# Fitting a nanobody to the Legionella Vir region protein

Arginine poses a mixed problem for a binder: its tip calls for negative charge or hydrogen-bond acceptors, while its stem can lie against hydrocarbon. This site on the Legionella Vir region protein has arginine-rich helices beside valines and loops bearing nonpolar side chains, so a partner must reconcile charge with shape. The binder here is a nanobody, and each design is compared with the reference, the best design up to that point. All structures and effects on binding are computed from a predicted interface, and none is measured.

Target sequence: MDMLINHDELGALCGLPHIQQLAYLRGIRPYMDVQTGITGIKRRISYQSISEQLYIEPHQGIKSQSFSRDQVRRAVSGLVRAGVIEVQSDGMQLILKCPLATRYFSVQNKAAINPPQKATT

Starting nanobody: QVQLVESGGGLVQAGASLRLSCAASGSISDDDILLMGWYRQAPGKQRELVAAIFADDDSTNYADSVKGRFTISRDRAKNMVYLQMNSLKPEDTAVYYCNFLYIGDPNFQSSWGQGTQVTVSS

Computed backbone of the complex, before any changes:
């Protein structure tokens, strides 16, 4: 899935713990619906799915790395407190909005409007 | 499966206070909870989140319509969540629900309790 990370997102991540930045960029943002800005509906997310995106398999010169359930939970909580993500769940399913992410127009008839070009420099 | 039981609602006058309680029954691991929330649904309206408390550090977040009037809290030992509602207004009239937001099992089925009715008369 292609994604566009804009300056506001990068700015909001700046200074957050590395696990929070990685959880957003690897575990949450790639699964966002670009029209709604919502993550977790079509493809569910959890500590397990986020942890898998952060896992480093051992290979030549690189040690295995993983994060605990509690580390991932705290990272997600930290992103919410920082305003990088918002909880949109109305139940126990983890549904998150990415409010700073660039969204494209709603497609009511698939050819109605082209997505806007990124304007940030 | 987890069952949630809300209590403490009632009929009160505008300006009164109520304290809601939420008890969970069934298997719940505190380590799997991202946050615990209070929601409300008025007739003909969508359910809305009014207060949340994060499981890791007990920090809180509130809808603008209730800030300064409502306070969410929890008892970690009993796995209970509370909502103190002060300065109640007629527009706070709704069925109030609690729910826990899990991060652990993506296939965990969401279920709502019966809720507790809060009615605020002028």
């Amino acid at each position: 899935m292609d994604m566009l990370i804009n300056h506001d997102e990068l700015g909001a991540l700046c200074g957050l713990p590395h696990i929070q930045q990685l959880a957003y960029l690897r575990g949450i943002r790639p699964y966002m619906d670009v029209q709604t800005g919502i993550t977790g509906i079509k493809r569910r997310i959890s500590y397990q799915s986020i942890s898998e995106q952060l896992y480093i398999e051992p290979h030549q010169g690189i040690k295995s790395q993983s994060f605990s359930r509690d580390q991932v939970r705290r990272a997600v909580s930290g992103l919410v407190r920082a305003g990088v993500i918002e909880v949109q769940s109305d139940g126990m399913q983890l549904i998150l909005k990415c409010p700073l992410a660039t969204r494209y127009f709603s497609v009511q008839n698939k050819a109605a409007i082209n997505p806007p070009q990124k304007a940030t420099t | 499966q987890v069952q949630l039981v809300e209590s403490g609602g009632g009929l009160v006058q505008a300006g009164a206070s109520l304290r809601l309680s939420c008890a969970a029954s069934g298997s719940i691991s505190d380590d799997d909870i991202l946050l615990m929330g209070w929601y409300r649904q008025a007739p003909g309206k969508q359910r809305e989140l009014v207060a949340a408390i994060f499981a890791d550090d007990d920090s809180t977040n509130y809808a603008d319509s209730v800030k300064g009037r409502f306070t969410i809290s929890r008892d970690r030992a009993k796995n209970m969540v509370y909502l103190q509602m002060n300065s109640l207004k007629p527009e706070d009239t709704a069925v109030y629900y609690c729910n826990f937001l899990y991060i652990g099992d993506p296939n965990f089925q969401s279920s709502w309790g019966q809720g507790t009715q809060v009615t605020v008369s002028s």

Numbering runs sequentially along each chain and follows no antibody scheme. All replacements are in the nanobody.

## 1. Y102V+I103Y+P106T

In CDR3, Y102 grazes target M92 and L94. I103 lies against target Y47, R73, V76 and L94, sharing a backbone hydrogen bond with Y47. P106 rests on target S46 and bonds through its backbone to R44.

The variant has much lower predicted affinity than the reference. No reliable binding geometry emerges. Tyrosine may be too bulky for the space around I103, but the other replacements could also be responsible.

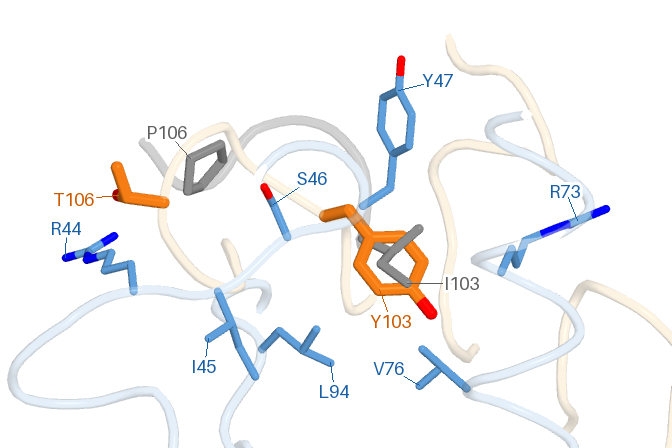
I103Y+P106T laid onto the earlier pose near target R44, Y47 and V76, with old side chains gray, new ones orange and target residues blue. Dashes in these pictures mark polar contacts in a single prediction; the description keeps to bonds found in a majority of the models.

## 2. F54I+P106S+S110N

F54 in CDR2 covers target S77 and V80, and P106 meets target R44 and S46. S110 touches target G91 and M92, hydrogen-bonding to the latter's backbone.

The predicted outcome is a large loss of binding. The model cannot place this variant with confidence. Giving up both a broad aromatic face and proline's rigidity may loosen the fit.

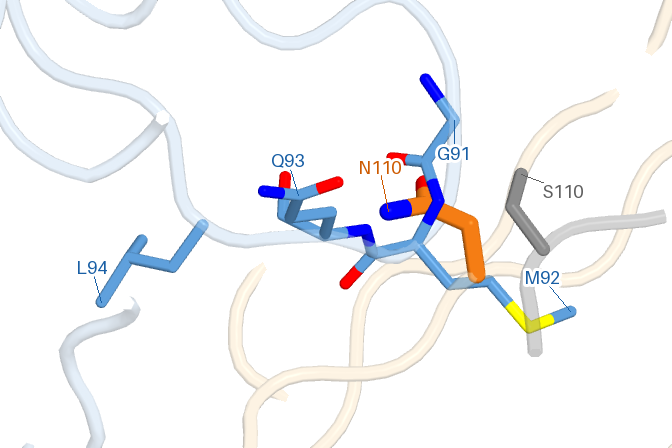
S110N laid onto the earlier pose beside target G91, M92 and L94.

## 3. D31L+F54V+N99T

D31 in CDR1 only brushes target R69 and R73. F54 lies over target S77 and V80, and N99 in CDR3 meets target G91 and M92.

Computed affinity is sharply diminished, and the pose is uncertain. Both designs that shrink F54 fare badly, which suggests, without isolating it, a need for the ring. D31L also removes negative charge near arginines.

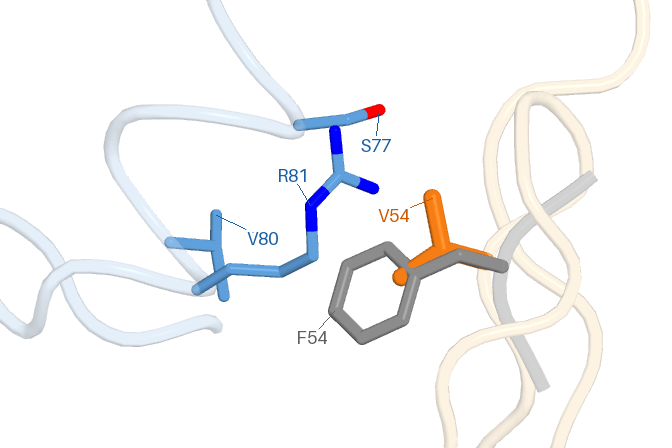
F54V laid onto the earlier pose near target S77, V80 and R81.

## 4. L35F+D57N

L35 in CDR1 touches target V87, while D57 in CDR2 forms a salt bridge with target R81.

This variant is predicted to bind far more weakly than the reference, and it has no dependable pose. Asparagine resembles aspartate in shape but lacks its charge, so losing the salt bridge is a plausible cause. The larger side chain at 35 could also contribute.

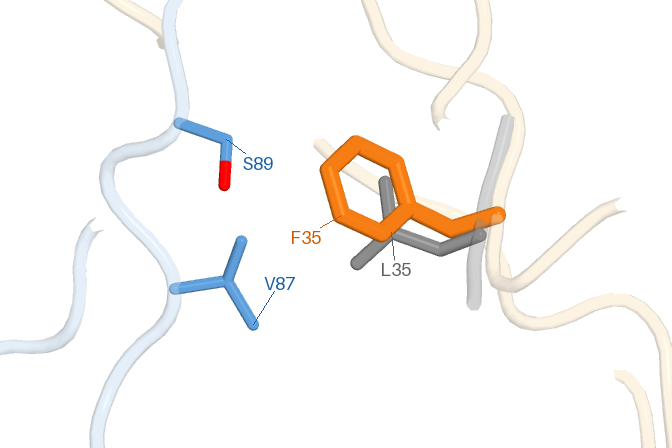
L35F beside target V87 and S89.

## 5. D30W+P106D

The backbone of D30 hydrogen-bonds to target R73, and P106 sits by target R44 and S46.

The modelled outcome is a loss of binding. With no trustworthy placement, contacts cannot explain it, though tryptophan introduces bulk and removes an acid beside a basic surface.

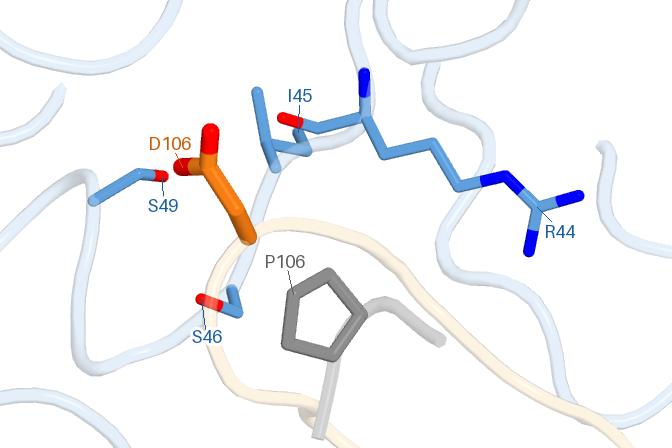
P106D laid onto the earlier pose near target R44, I45 and S46.

## 6. D56E+I103V

D56 in CDR2 forms salt bridges with target R74 and R81. I103 nestles among target Y47, R73, V76 and L94.

Predicted affinity falls far below that of the reference, and the binding geometry is unresolved. Both replacements preserve chemical character while changing length by one carbon, so reach may matter at one position or both.

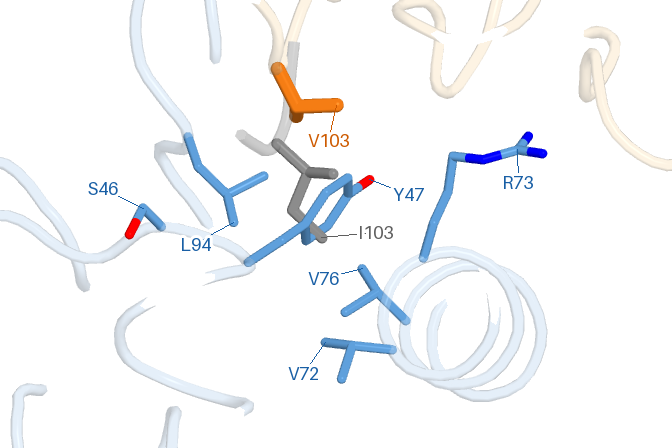
I103V among target Y47, R73, V76 and L94.

## 7. P106E+N107F

P106 contacts target R44 and S46, while its neighbor N107 scarcely reaches R44.

The variant has greatly increased predicted affinity and becomes the reference. The pose shifts: E106 shares a backbone hydrogen bond with target Y47, and F107 lies against target R44 and S46. In CDR1, D31 takes over from D30 in bonding to target R73, and L35 reaches target V80.

Unlike proline, glutamate has a backbone NH to donate, while phenylalanine offers a flat face to arginine. Together they may let CDR3 settle against this loop. Removing proline is evidently no guarantee, since the earlier combinations that did so lose ground.

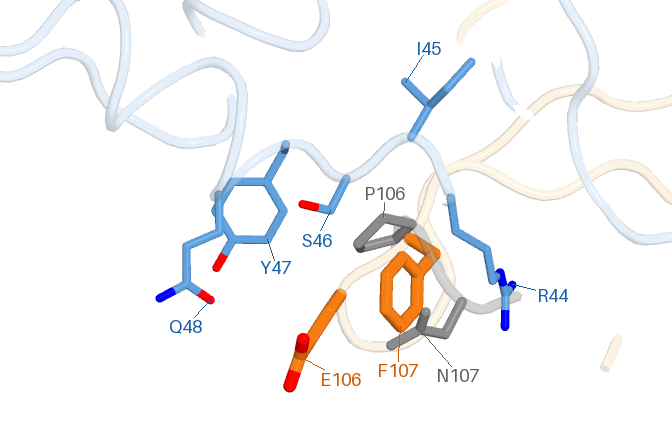
P106E+N107F near target R44, S46 and Y47, with the old binder laid onto the new pose.

## 8. L101V+S110A

In the new reference, L101 touches target L94, and S110 pairs backbone to backbone with target M92.

The predicted outcome is a gain in binding, and both replacements are carried forward. V101 meets target V87 as well as L94, and A110 keeps the backbone bond. Framework residue W112 exchanges contacts with target D90 and G91 for a hydrogen bond to S89. Smaller side chains may seat this stretch more comfortably, and the bond at 110 needs no hydroxyl.

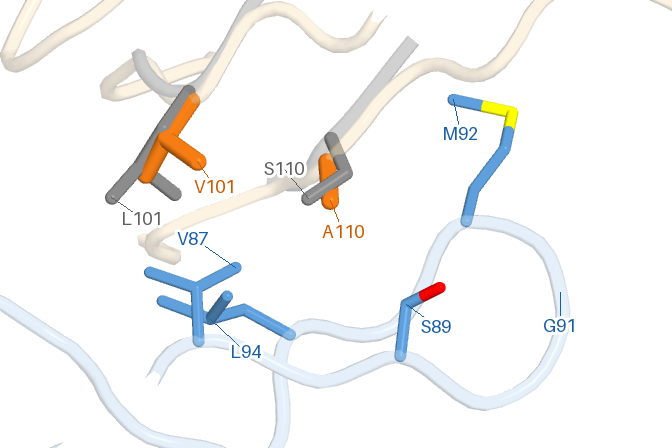
L101V+S110A near target V87, M92 and L94.

## 9. I33L+L35F+G104A

I33 and G104 make backbone hydrogen bonds to target R73 and R69, respectively. L35 touches target V80.

Computed affinity improves, making this design the reference. L33 keeps its bond, and F35 spans target V80 and V87, although V101 lets go of V87. A104 has no lasting contact, but D31 now bonds to target R69, and Q109 reaches target M92.

The ring plausibly covers the valines better than leucine does, though credit remains shared. Its poor showing in design 4 may reflect the accompanying D57N or the earlier pose.

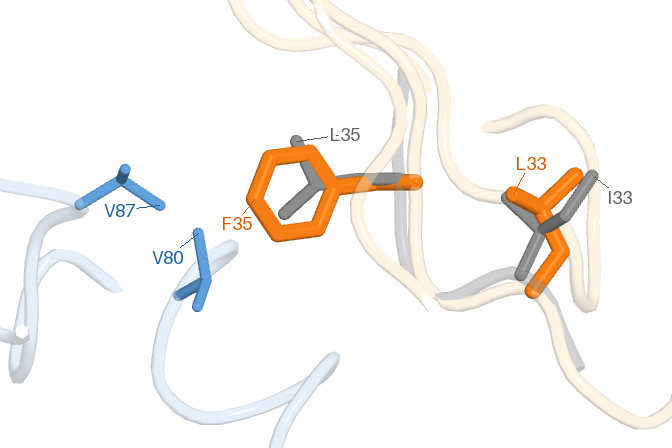
I33L+L35F, with target V80 and V87.

## 10. F35L+F107T

F35 covers target V80 and V87, and F107 rests against target R44 and S46.

The variant has lower predicted affinity than the reference. L35 retains only target V80, T107 merely skims target I45 and S46, and E106 loses its backbone bond with target Y47. New contacts elsewhere apparently cannot make up for the lost aromatic surface.

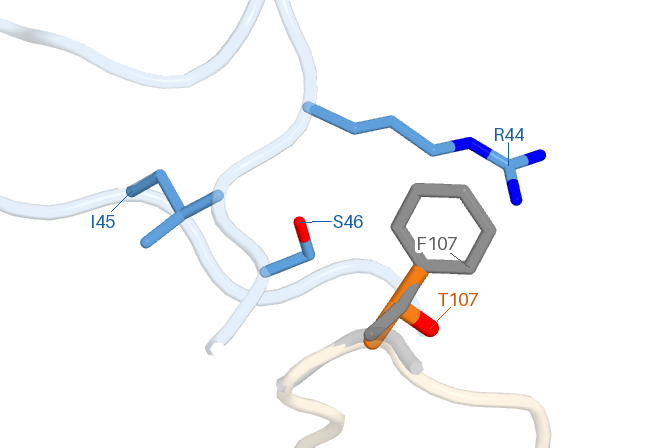
F107T beside target R44, I45 and S46.

## 11. E106P+Q109S

E106 lies along target S46, Y47 and Q48, with its backbone bonded to Y47. Q109 touches target M92.

The modelled outcome is a loss of binding. The pose shifts, bringing P106 to target M92 and S109 into a hydrogen bond with the backbone of target S89. D31 loses its bonds to target R69 and R73. Proline's missing NH may undo the pairing with Y47, although Q109S could also drive the rearrangement.

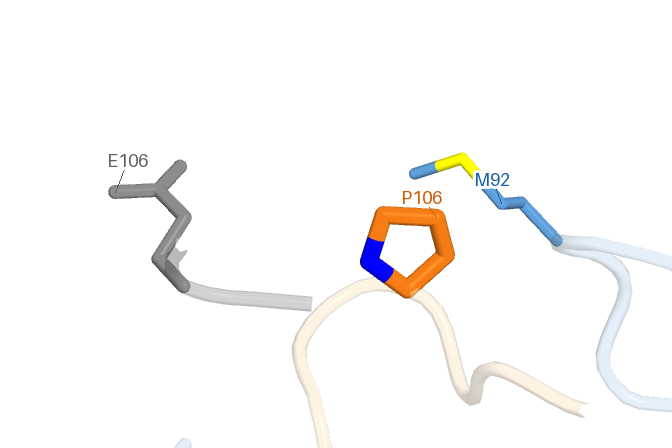
E106P near target M92, with the old binder laid onto the new pose.

## 12. D58G+F107N+A110S

D58 in CDR2 has no persistent target contact. F107 meets target R44 and S46, and A110 pairs with the backbone of target M92.

Predicted affinity is diminished. G58 remains unengaged, and N107 makes only glancing contacts. S110 bonds instead to the backbones of target S89 and G91, while V101 leaves target L94 and I103 leaves target Y47. The new polar contacts seem a poor exchange for the nonpolar packing.

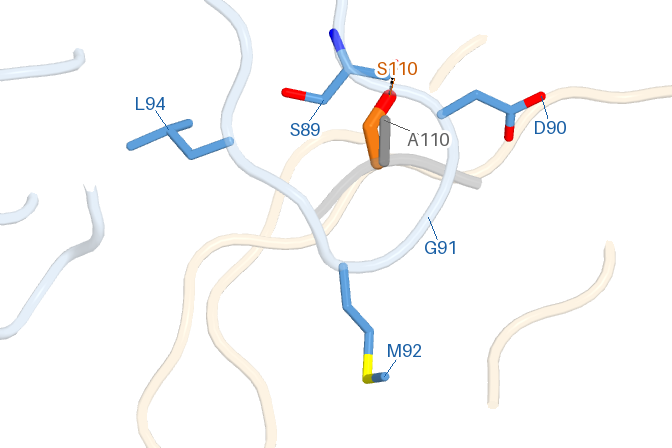
A110S near target S89, G91 and M92.

## 13. F108P+Q109M

F108 sits among target I45, S46, Y47, V76 and L94, sharing a backbone hydrogen bond with I45. Q109 rests on target M92.

This variant is predicted to bind far more weakly, and no convincing pose remains. Proline removes both the aromatic ring and the backbone NH from a well-connected position. That is the likelier cause, though Q109M is not tested alone.

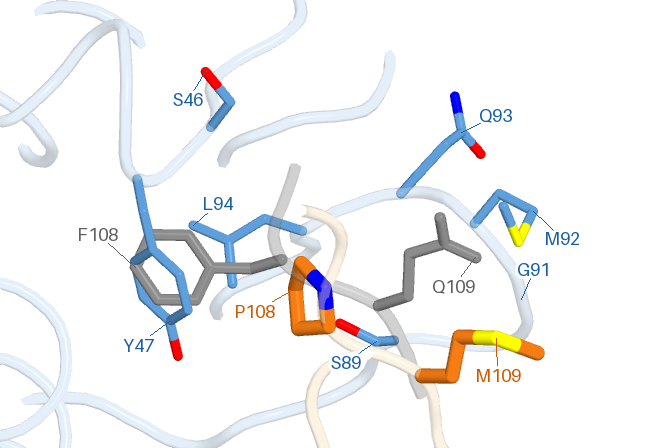
F108P+Q109M near target Y47, M92 and L94.

## 14. F107Y+A110L

F107 contacts target R44 and S46, while A110 is bonded backbone to backbone with target M92.

The computed outcome is weaker binding. Y107 preserves the ring's contacts. L110 touches target S89 and L94 but loses the bond to M92, and V101 loses its contact with L94. This pattern suggests that leucine crowds the loop, without ruling out a cost from tyrosine.

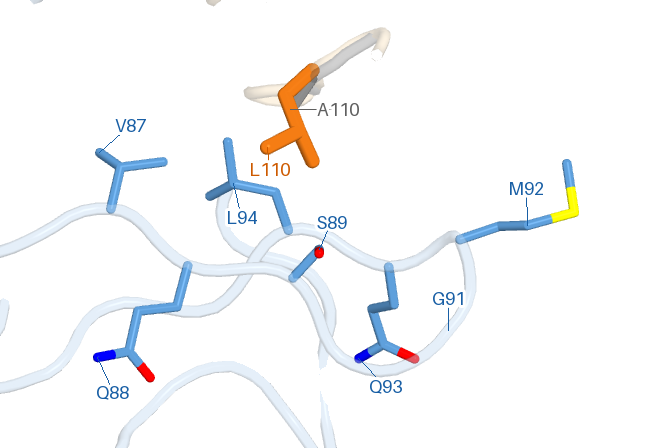
A110L near target S89, M92 and L94.

## 15. N61W+E106M

N61 in CDR2 lies against target R81 and hydrogen-bonds to its backbone. E106 runs along target S46, Y47 and Q48.

Predicted affinity is reduced relative to the reference. W61 hardly meets R81, and F54 loses contact with target V80. M106 keeps the backbone bond to Y47 but otherwise touches only S46. Both positions may suit polar side chains, and that backbone bond does not by itself require glutamate.

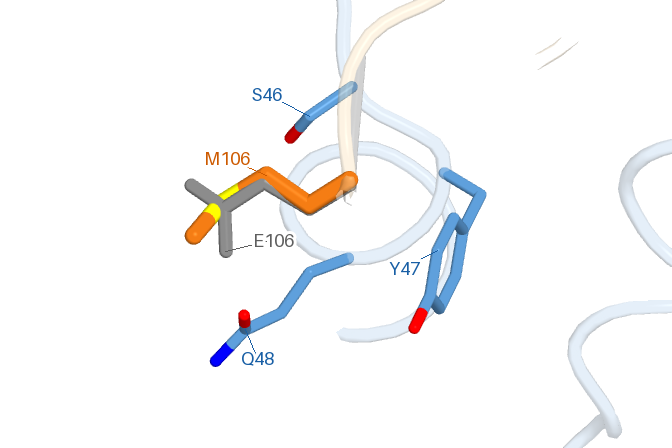
E106M beside target S46, Y47 and Q48.

## What this target asks of a binder

Design 9 is the best overall, carrying I33L+L35F+L101V+G104A+P106E+N107F+S110A. Its modelled interface is confident, and its predicted binding is far better than that of the starting nanobody.

Final nanobody: QVQLVESGGGLVQAGASLRLSCAASGSISDDDLLFMGWYRQAPGKQRELVAAIFADDDSTNYADSVKGRFTISRDRAKNMVYLQMNSLKPEDTAVYYCNFVYIADEFFQASWGQGTQVTVSS

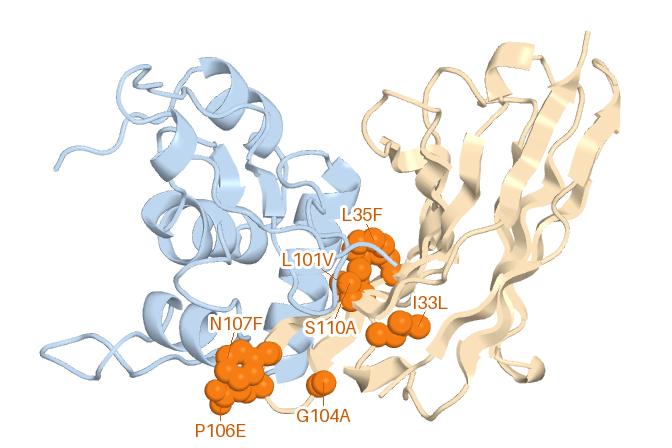
The whole final complex, with the target pale blue, the binder pale orange and side chains that differ from the start as orange spheres.

Because replacements come in groups, preferences at single positions remain inferences. Along the target's arginine-rich helix, the predictions favor acidic and polar partners: binder D32 for target R69, and binder D56, D57 and N61 around target R81. Aromatic binder residues F35 and F54 cover the neighboring surface at target V80.

In CDR3, they favor I103 against target Y47 and R73, followed by glutamate at 106 and phenylalanines at 107 and 108 along the target stretch from R44 to Q48. Compact V101 and A110 appear to suit target L94 and M92.

The predictions disfavor proline at binder positions 106 and 108, whose backbones pair with the target, and bulky side chains at 61 and 110. They also argue against shrinking the aromatic rings, resizing I103 or neutralizing the acids that face the arginines.